Scientist: The surface our nanobody covers is a patch of strands and loops on a DUF4279 domain-containing protein from Acidobacteriota.

Target: MSHKYTVEFRIYGKSLDPAAVTADLGLEPCRTVNPGTRRADGRLLEGLWAFDGDPSEAFSGSLEEALRFVLDLLHPLKERILAYRTSAHLVWWCGHFQSSFDGGYTLSAAVLGQLSDFGVEFTVDNYFSESEATAE

Starting nanobody: QVKLEESGGGLVQAGGSLRLSCAASGSIFRSSNMGWFRQAPGKEREFVADITPSFGDTYYADSVKGRFTIYRDNYKNTVYLQMNSLKPEDTAVYYCNADRPHNDKDYWGQGTQVTVSS

Structure prediction before any mutation:
Amino acid sequence: MSHKYTVEFRIYGKSLDPAAVTADLGLEPCRTVNPGTRRADGRLLEGLWAFDGDPSEAFSGSLEEALRFVLDLLHPLKERILAYRTSAHLVWWCGHFQSSFDGGYTLSAAVLGQLSDFGVEFTVDNYFSESEATAE
Amino acid sequence: QVKLEESGGGLVQAGGSLRLSCAASGSIFRSSNMGWFRQAPGKEREFVADITPSFGDTYYADSVKGRFTIYRDNYKNTVYLQMNSLKPEDTAVYYCNADRPHNDKDYWGQGTQVTVSS
């Protein structure tokens, strides 16, 4: 029984044009939202550019390895990416999909150092599925 | 656990003002678009206003522009909706909402009733 993890680096903002981000960075996003899109309830969505590098399933079992994968892809572009901070929001958006009630992840000092060097907020959302948890 | 607690609703005469408050518990306030929606009897819930976490950009439904002002107090983890020049058509239950950017799940308060008499 294992937990699963996802890692996305996200750039978003009211005026963010995701197609322009793709052209600037040369990286294929896993998800985009154009600015000015409205939800059915009338909320105006921010533009979104989300990147995960299209990871193999092998990275889903370790947050550390998933982060290293995305960090390695973004590292050469770090200065260009961080330039968006003046007009957009940047975040590491990680998912933790729990197959049991207890458990967690360990991040090495090396990965923590790379995250700190990037200087971007780090978020982990925890998701617990009762049907998966009761499968013991 | 995410909890959003609204307050400040009530009965007010047309042309009057109210200030709604929403206190967020837990760690979500600083990373969320905080906002307000409303639902009148027999109608669908509709967006009223929101405010972004970092730059404090605000967005309003056309029906409330110029009358309503949303703002946040990061010290108190609270978002406010100042409602001026209230009209009977503003009568609704007002819901606080926290939307984490690009999360598939919003968090909602229990709602506070606003009634504007003519």
């Amino acid at each position: 029984m294992s937990h699963k993890y996802t890692v996305e680096f996200r750039i978003y903002g009211k005026s963010l044009d995701p197609a322009a981000v793709t052209a600037d960075l040369g990286l294929e996003p896993c998800r985009t939202v154009n600015p000015g899109t409205r939800r059915a309830d009338g909320r105006l969505l921010e533009g979104l550019w989300a990147f995960d590098g299209d990871p193999s399933e092998a990275f889903s079992g370790s947050l550390e390895e998933a982060l290293r994968f995305v960090l390695d892809l973004l590292h050469p572009l770090k200065e260009r990416i961080l330039a968006y901070r003046t007009s957009a929001h940047l975040v590491w958006w990680c998912g933790h999909f729990q197959s049991s009630f207890d458990g967690g992840y360990t991040l090495s000092a090396a990965v923590l150092g790379q995250l700190s060097d990037f200087g971007v907020e780090f978020t982990v959302d925890n998701y617990f599925s009762e049907s998966e948890a009761t499968a013991e | 656990q995410v909890k959003l607690e609204e307050s400040g609703g009530g009965l007010v005469q047309a042309g009057g003002s109210l200030r709604l408050s929403c206190a967020a518990s837990g760690s979500i306030f600083r990373s969320s678009n905080m906002g307000w929606f409303r639902q009148a009897p027999g109608k669908e819930r509709e967006f009223v206003a929101d405010i972004t976490p970092s730059f404090g950009d605000t967005y309003y439904a056309d029906s409330v522009k110029g009358r309503f002002t949303i703002y946040r107090d990061n010290y108190k983890n609270t978002v406010y909706l100042q409602m001026n020049s209230l009209k009977p058509e503003d009568t609704a239950v007002y819901y606080c909402n926290a939307d984490r950017p690009h999360n598939d799940k919003d968090y909602w308060g229990q709602g506070t009733q606003v009634t504007v008499s003519s």

Colleague: Every structure and binding outcome here is computed, not measured. Numbering runs sequentially along each chain, without an antibody scheme. Replaced residues are the binder's, and their contact partners are the target's. Each trial is compared with the baseline, the best design so far.

Scientist: In CDR2, Ser54 hydrogen-bonds to target His89. What does p.Ser54Ala do to the strength of the complex?

Colleague: Nothing notable is predicted, so the baseline stays. Alanine still rests against His89, suggesting the hydroxyl is dispensable.

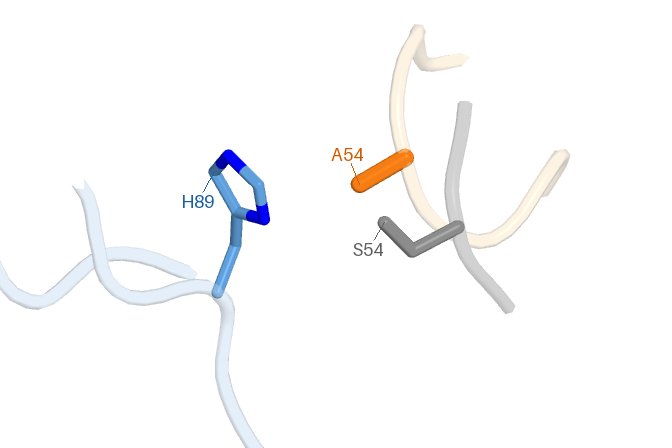
p.Ser54Ala beside His89, with the old side chain gray, the new one orange and target residues blue. These views use one predicted model apiece and draw its polar contacts as dashes; the description keeps to bonds found in a majority of the models.

Scientist: Phe55 covers target residues Thr86 through His89, while CDR3's Pro101 meets Arg10 and Tyr12. Does p.Phe55Leu + p.Pro101Phe damage binding?

Colleague: No, predicted binding improves, and both enter the baseline. Leu55 adds a backbone hydrogen bond to His89, and Phe101 extends to Val91 and Trp93. Covering those hydrophobic strand residues may help, though neither replacement is isolated.

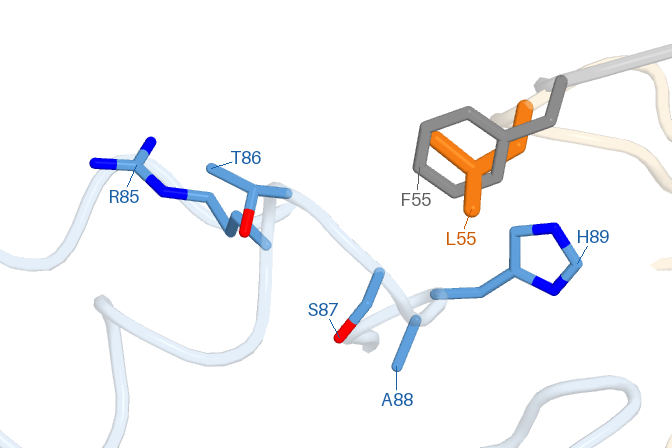
p.Phe55Leu with target residues Arg85 through His89.

Scientist: CDR3's Asn97 hydrogen-bonds to Arg43, and Phe101 lies against Tyr12, Val91 and Trp93. How does p.Asn97Gln + p.Phe101Val change affinity?

Colleague: It lowers predicted affinity, so neither is kept. The complex has no reliable modelled arrangement, leaving the cause unclear.

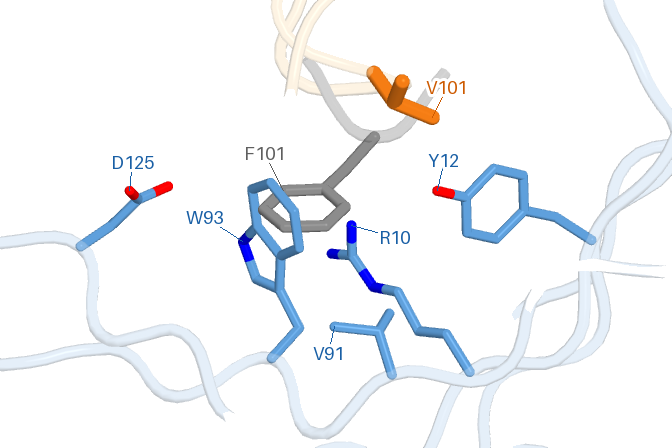
p.Phe101Val with Arg10, Tyr12, Val91, Trp93 and Asp125.

Scientist: CDR2's Pro53 grazes Tyr12 and His89, and CDR3's Arg100 forms a salt bridge with Asp125. What does p.Pro53Leu + p.Arg100Asn do to the complex?

Colleague: It greatly weakens it in the prediction, and both are dropped. The binder cannot be placed with confidence. Removing the charge opposite Asp125 is one possible cause.

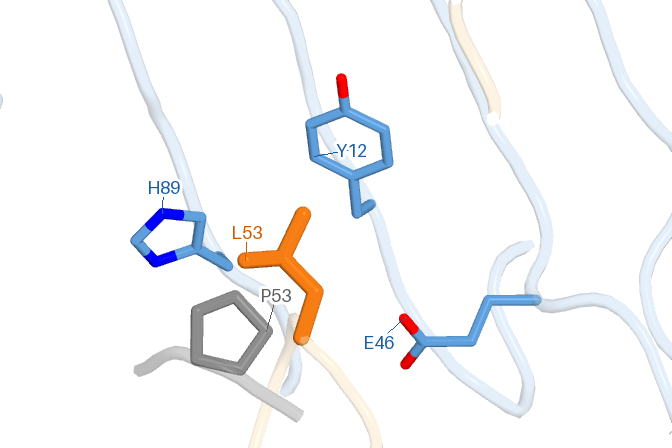
p.Pro53Leu with Tyr12, Glu46 and His89.

Scientist: CDR2's Thr52 hydrogen-bonds to His89, as Asn97 does to Arg43. Is p.Thr52Asp + p.Asn97Ile damaging?

Colleague: No, predicted binding is stable, and the baseline stands. Both hydrogen bonds disappear, but binder Asp106 pairs with Arg43 as binder Asp50 switches from Arg43 to Lys14, perhaps compensating.

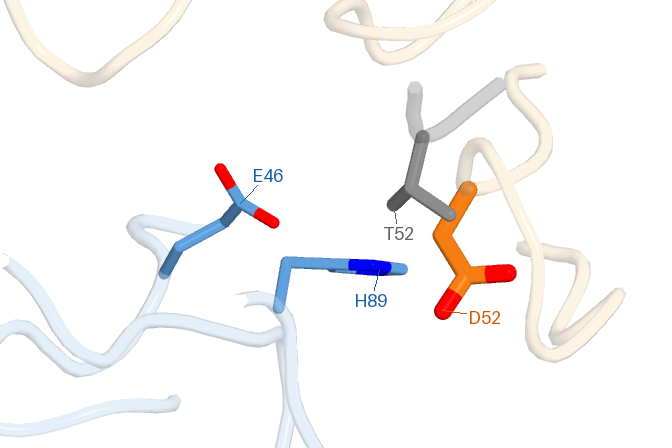
p.Thr52Asp with Glu46 and His89.

Scientist: Pro53 skims Tyr12 and His89, and CDR2's Asp57 skims Lys14. How does p.Pro53Leu + p.Asp57Glu affect affinity?

Colleague: Predicted affinity rises, and both are kept. Leu53 settles against His89 and Glu57 against Lys14, possibly filling gaps. Since leucine is tolerated here, p.Arg100Asn becomes the likelier cause of the earlier loss.

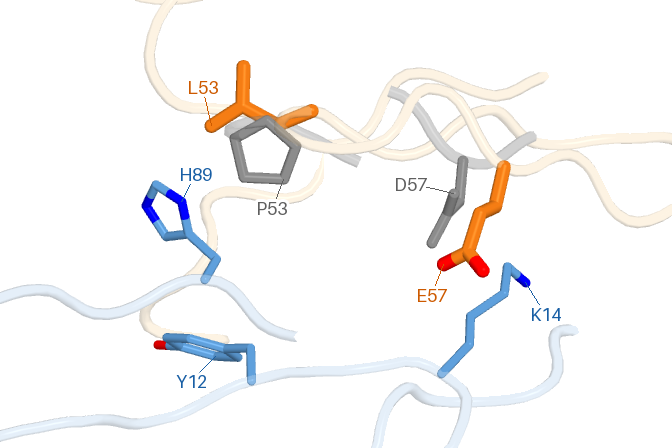
p.Pro53Leu + p.Asp57Glu with Tyr12, Lys14 and His89.

Scientist: CDR3's Asp99 has a salt bridge to Arg43. What does p.Asp99Tyr do to the complex's strength?

Colleague: It strengthens the modelled complex and joins the baseline. The ring lies against Arg43 and Leu45, while binder His102 gains a hydrogen bond to Tyr12. Arginine's flat end suits aromatic partners, so this packing plausibly outweighs the lost charge pair.

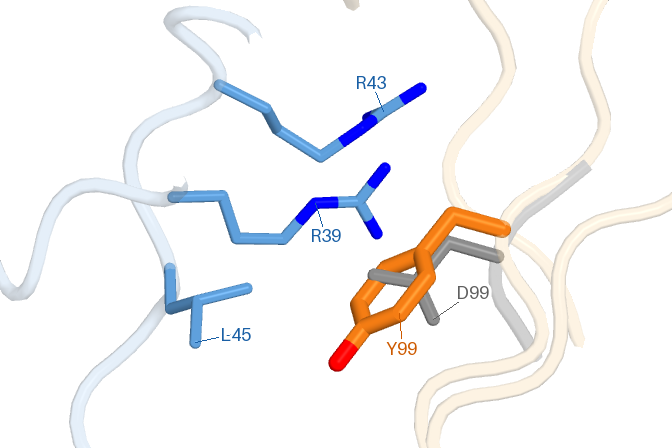
p.Asp99Tyr with Arg39, Arg43 and Leu45.

Scientist: Glu57 touches Lys14 near the like-charged Glu46, and CDR3's Asp106 pairs with Arg39. Does p.Glu57Gln + p.Asp106Asn harm binding?

Colleague: Yes, predicted binding suffers badly, so both are discarded. Gln57 still touches Lys14, but Asn106 loses the salt bridge. Removing negative charge beside these basic loops is the likely cost.

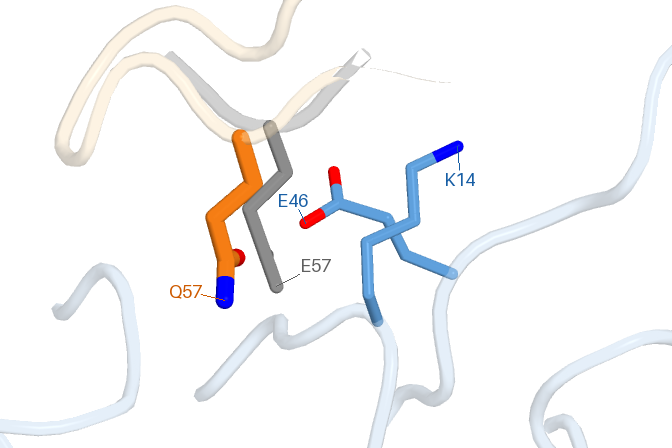
p.Glu57Gln with Lys14 and Glu46.

Scientist: Leu55 rests on Ser87. CDR3's His102 hydrogen-bonds to Arg10 and Tyr12 and contacts Val91 and Trp93. How does p.Leu55Ser + p.His102Trp change affinity?

Colleague: Predicted affinity falls sharply, and the baseline holds. Ser55 makes no lasting contact, and Trp102 keeps the packing but loses the Tyr12 hydrogen bond. Either could be responsible.

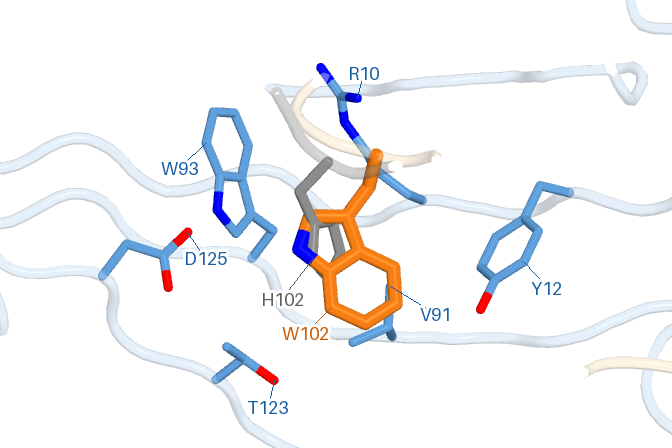
p.His102Trp with Arg10, Tyr12, Val91, Trp93, Thr123 and Asp125.

Scientist: CDR1's Asn33 hydrogen-bonds to Glu46, and Ser54 touches His89. What does p.Asn33Ala + p.Ser54Ala do to the complex?

Colleague: It is predicted to strengthen it, and both carry forward. Ala33 only brushes Arg43 and Ala54 stays on His89, but binder Arg30 reaches Glu121 and binder Ser31 hydrogen-bonds to His89. With p.Ser54Ala neutral earlier, the smaller residue 33 may be letting CDR1 resettle.

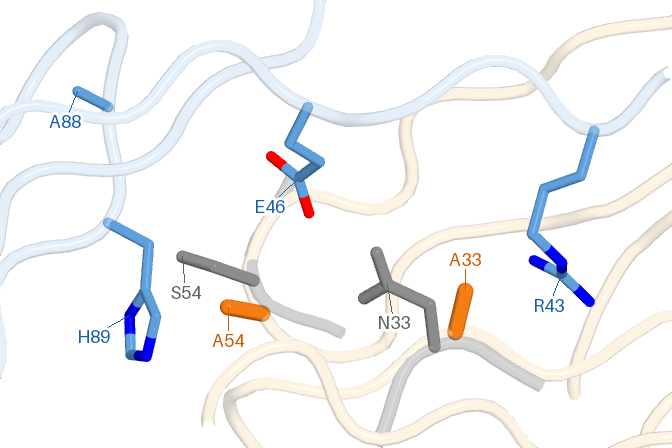
p.Asn33Ala + p.Ser54Ala with Arg43, Glu46, Ala88 and His89.

Scientist: Ala33 has just that light contact with Arg43. Does p.Ala33Pro damage binding?

Colleague: It does, severely in the prediction, so alanine stays. Proline merely grazes Arg43 and Glu46, and the new Arg30 and Ser31 contacts vanish. Its rigid backbone may distort CDR1.

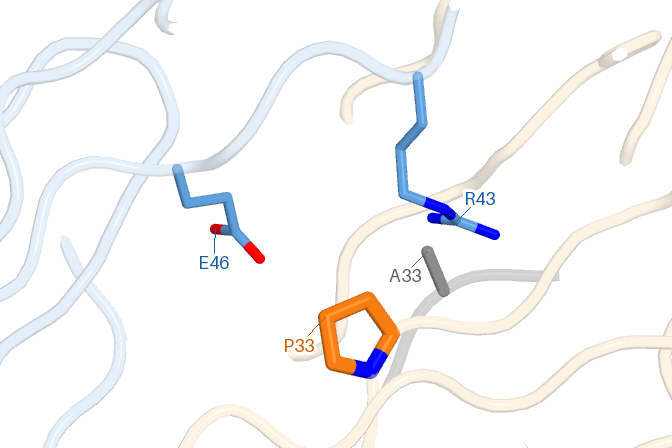
p.Ala33Pro with Arg43 and Glu46.

Scientist: Glu57 now hydrogen-bonds to Lys14's backbone, still near Glu46, and CDR3's Asp104 pairs with Arg31. How does p.Glu57Asp + p.Asp104Glu alter affinity?

Colleague: It raises predicted affinity, giving a new baseline. Asp57 scarcely reaches Lys14, Glu104 retains the salt bridge, and binder His102 gains contact with Val91. Less repulsion from Glu46 might help, but the opposite replacement at 57 also accompanied a gain, so the cause is uncertain.

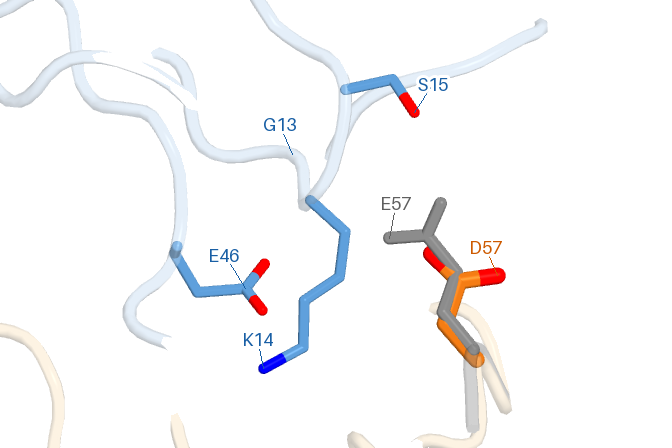
p.Glu57Asp with Gly13, Lys14, Ser15 and Glu46.

Scientist: Ser31 hydrogen-bonds to His89. What does p.Ser31Gln do to the strength of the complex?

Colleague: The modelled complex becomes much weaker, so serine remains. Glutamine loses that bond and only skims Thr123, while salt bridges from binder Arg30 to Glu121 and binder Asp50 to Lys14 disappear. The longer side chain probably fits poorly.

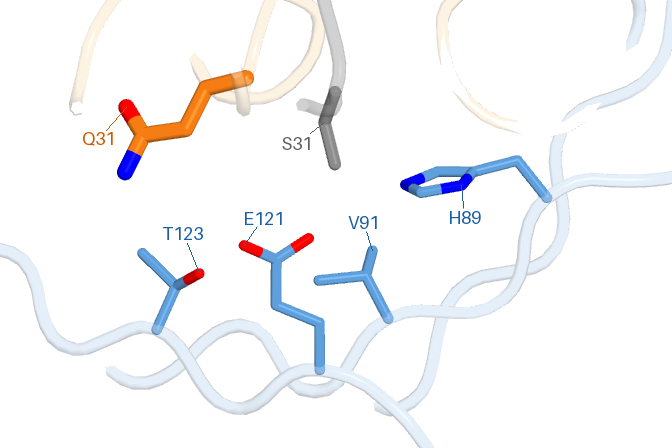
p.Ser31Gln with His89, Val91, Glu121 and Thr123.

Scientist: Leu55 now contacts Ala88 and His89, and Phe101 contacts Tyr12 and Glu46. Does p.Leu55Gly + p.Phe101Arg hurt binding?

Colleague: Yes, predicted binding suffers heavily, and neither is kept. Arg101 pairs with Glu46 and hydrogen-bonds to His89, but Gly55 has no stable contact, and binder Arg30 and Ser31 lose their partners. The new polar bonds apparently cannot compensate.

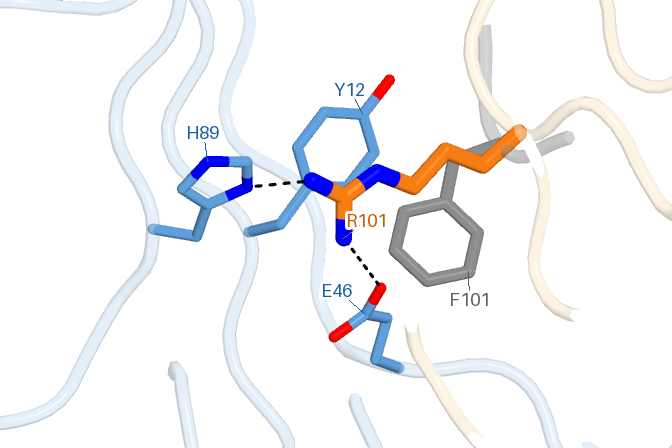
p.Phe101Arg with Tyr12, Glu46 and His89.

Scientist: With Ser31 bonded to His89 and Phe101 against Tyr12 and Glu46, how does p.Ser31Ile + p.Phe101Arg change affinity?

Colleague: Predicted affinity drops, leaving the baseline unchanged. Arg101 makes the same bonds, Ile31 finds no steady partner, and binder Arg30 again loses Glu121. Arginine may be competing with CDR1 for His89, though its effect isn't isolated.

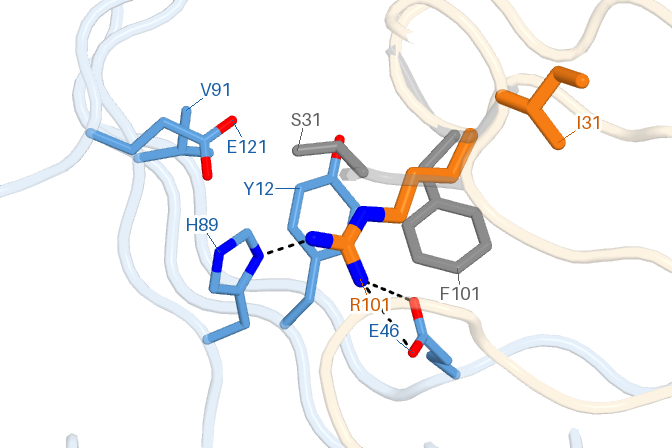
p.Ser31Ile + p.Phe101Arg with Tyr12, Glu46, His89, Val91 and Glu121.

Scientist: Asn97 still bonds to Arg43, and Phe101 still meets Tyr12 and Glu46. What does p.Asn97Ser + p.Phe101Ile do to the complex?

Colleague: It is predicted to weaken it greatly, so both are dropped. Ser97 hardly reaches Arg43, and Ile101 retains only Tyr12. An earlier trial tolerated losing Asn97's bond, which tentatively points to the missing ring.

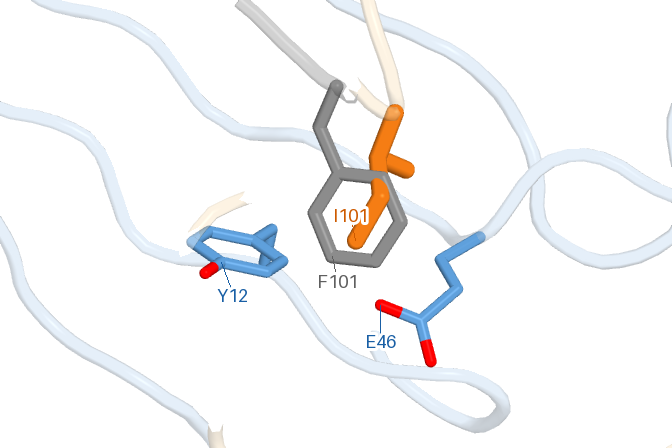
p.Phe101Ile with Tyr12 and Glu46.

Scientist: Which design is best overall?

Colleague: The one carrying p.Asn33Ala + p.Pro53Leu + p.Ser54Ala + p.Phe55Leu + p.Asp99Tyr + p.Pro101Phe + p.Asp104Glu, with residue 57 back to aspartate. Its predicted binding is far better than the starting design's, and the interface is modelled confidently.

Final nanobody: QVKLEESGGGLVQAGGSLRLSCAASGSIFRSSAMGWFRQAPGKEREFVADITLALGDTYYADSVKGRFTIYRDNYKNTVYLQMNSLKPEDTAVYYCNAYRFHNEKDYWGQGTQVTVSS

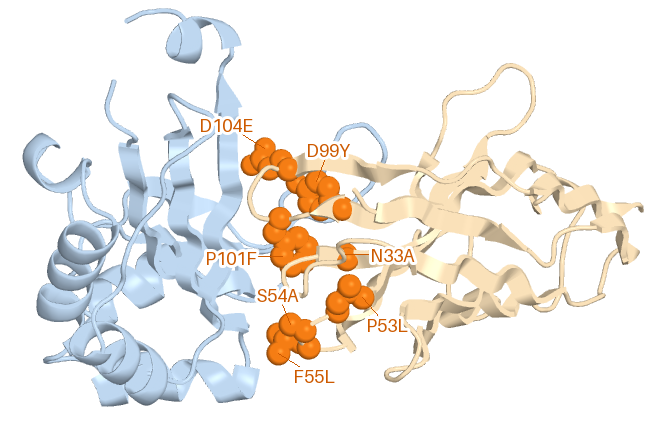
The final complex, with the target pale blue, the binder pale orange and side chains that differ from the start as orange spheres.

Scientist: So what does this target want from a binder?

Colleague: The predictions favor aromatic CDR3 residues: Tyr99 on target Arg43 and Leu45, Phe101 on Tyr12, and His102 against Tyr12, Val91 and Trp93. Around target His89, they favor a small hydrogen-bonding Ser31 and a hydrophobic Leu55, with alanine at binder position 33.

Complementary charges complete the modelled interface. Binder Asp50, Glu104 and Asp106 face the target's basic residues, while binder Arg30 and Arg100 meet Glu121 and Asp125. Framework Phe37 and Phe47, never varied, cover the target's Arg43 loop.

The predictions disfavor proline at binder position 33 and larger residues at 31. Less certainly, because these came in pairs, they argue against a tiny residue at 55, losing the ring at 101, tryptophan at 102, and neutralizing 100 or 106.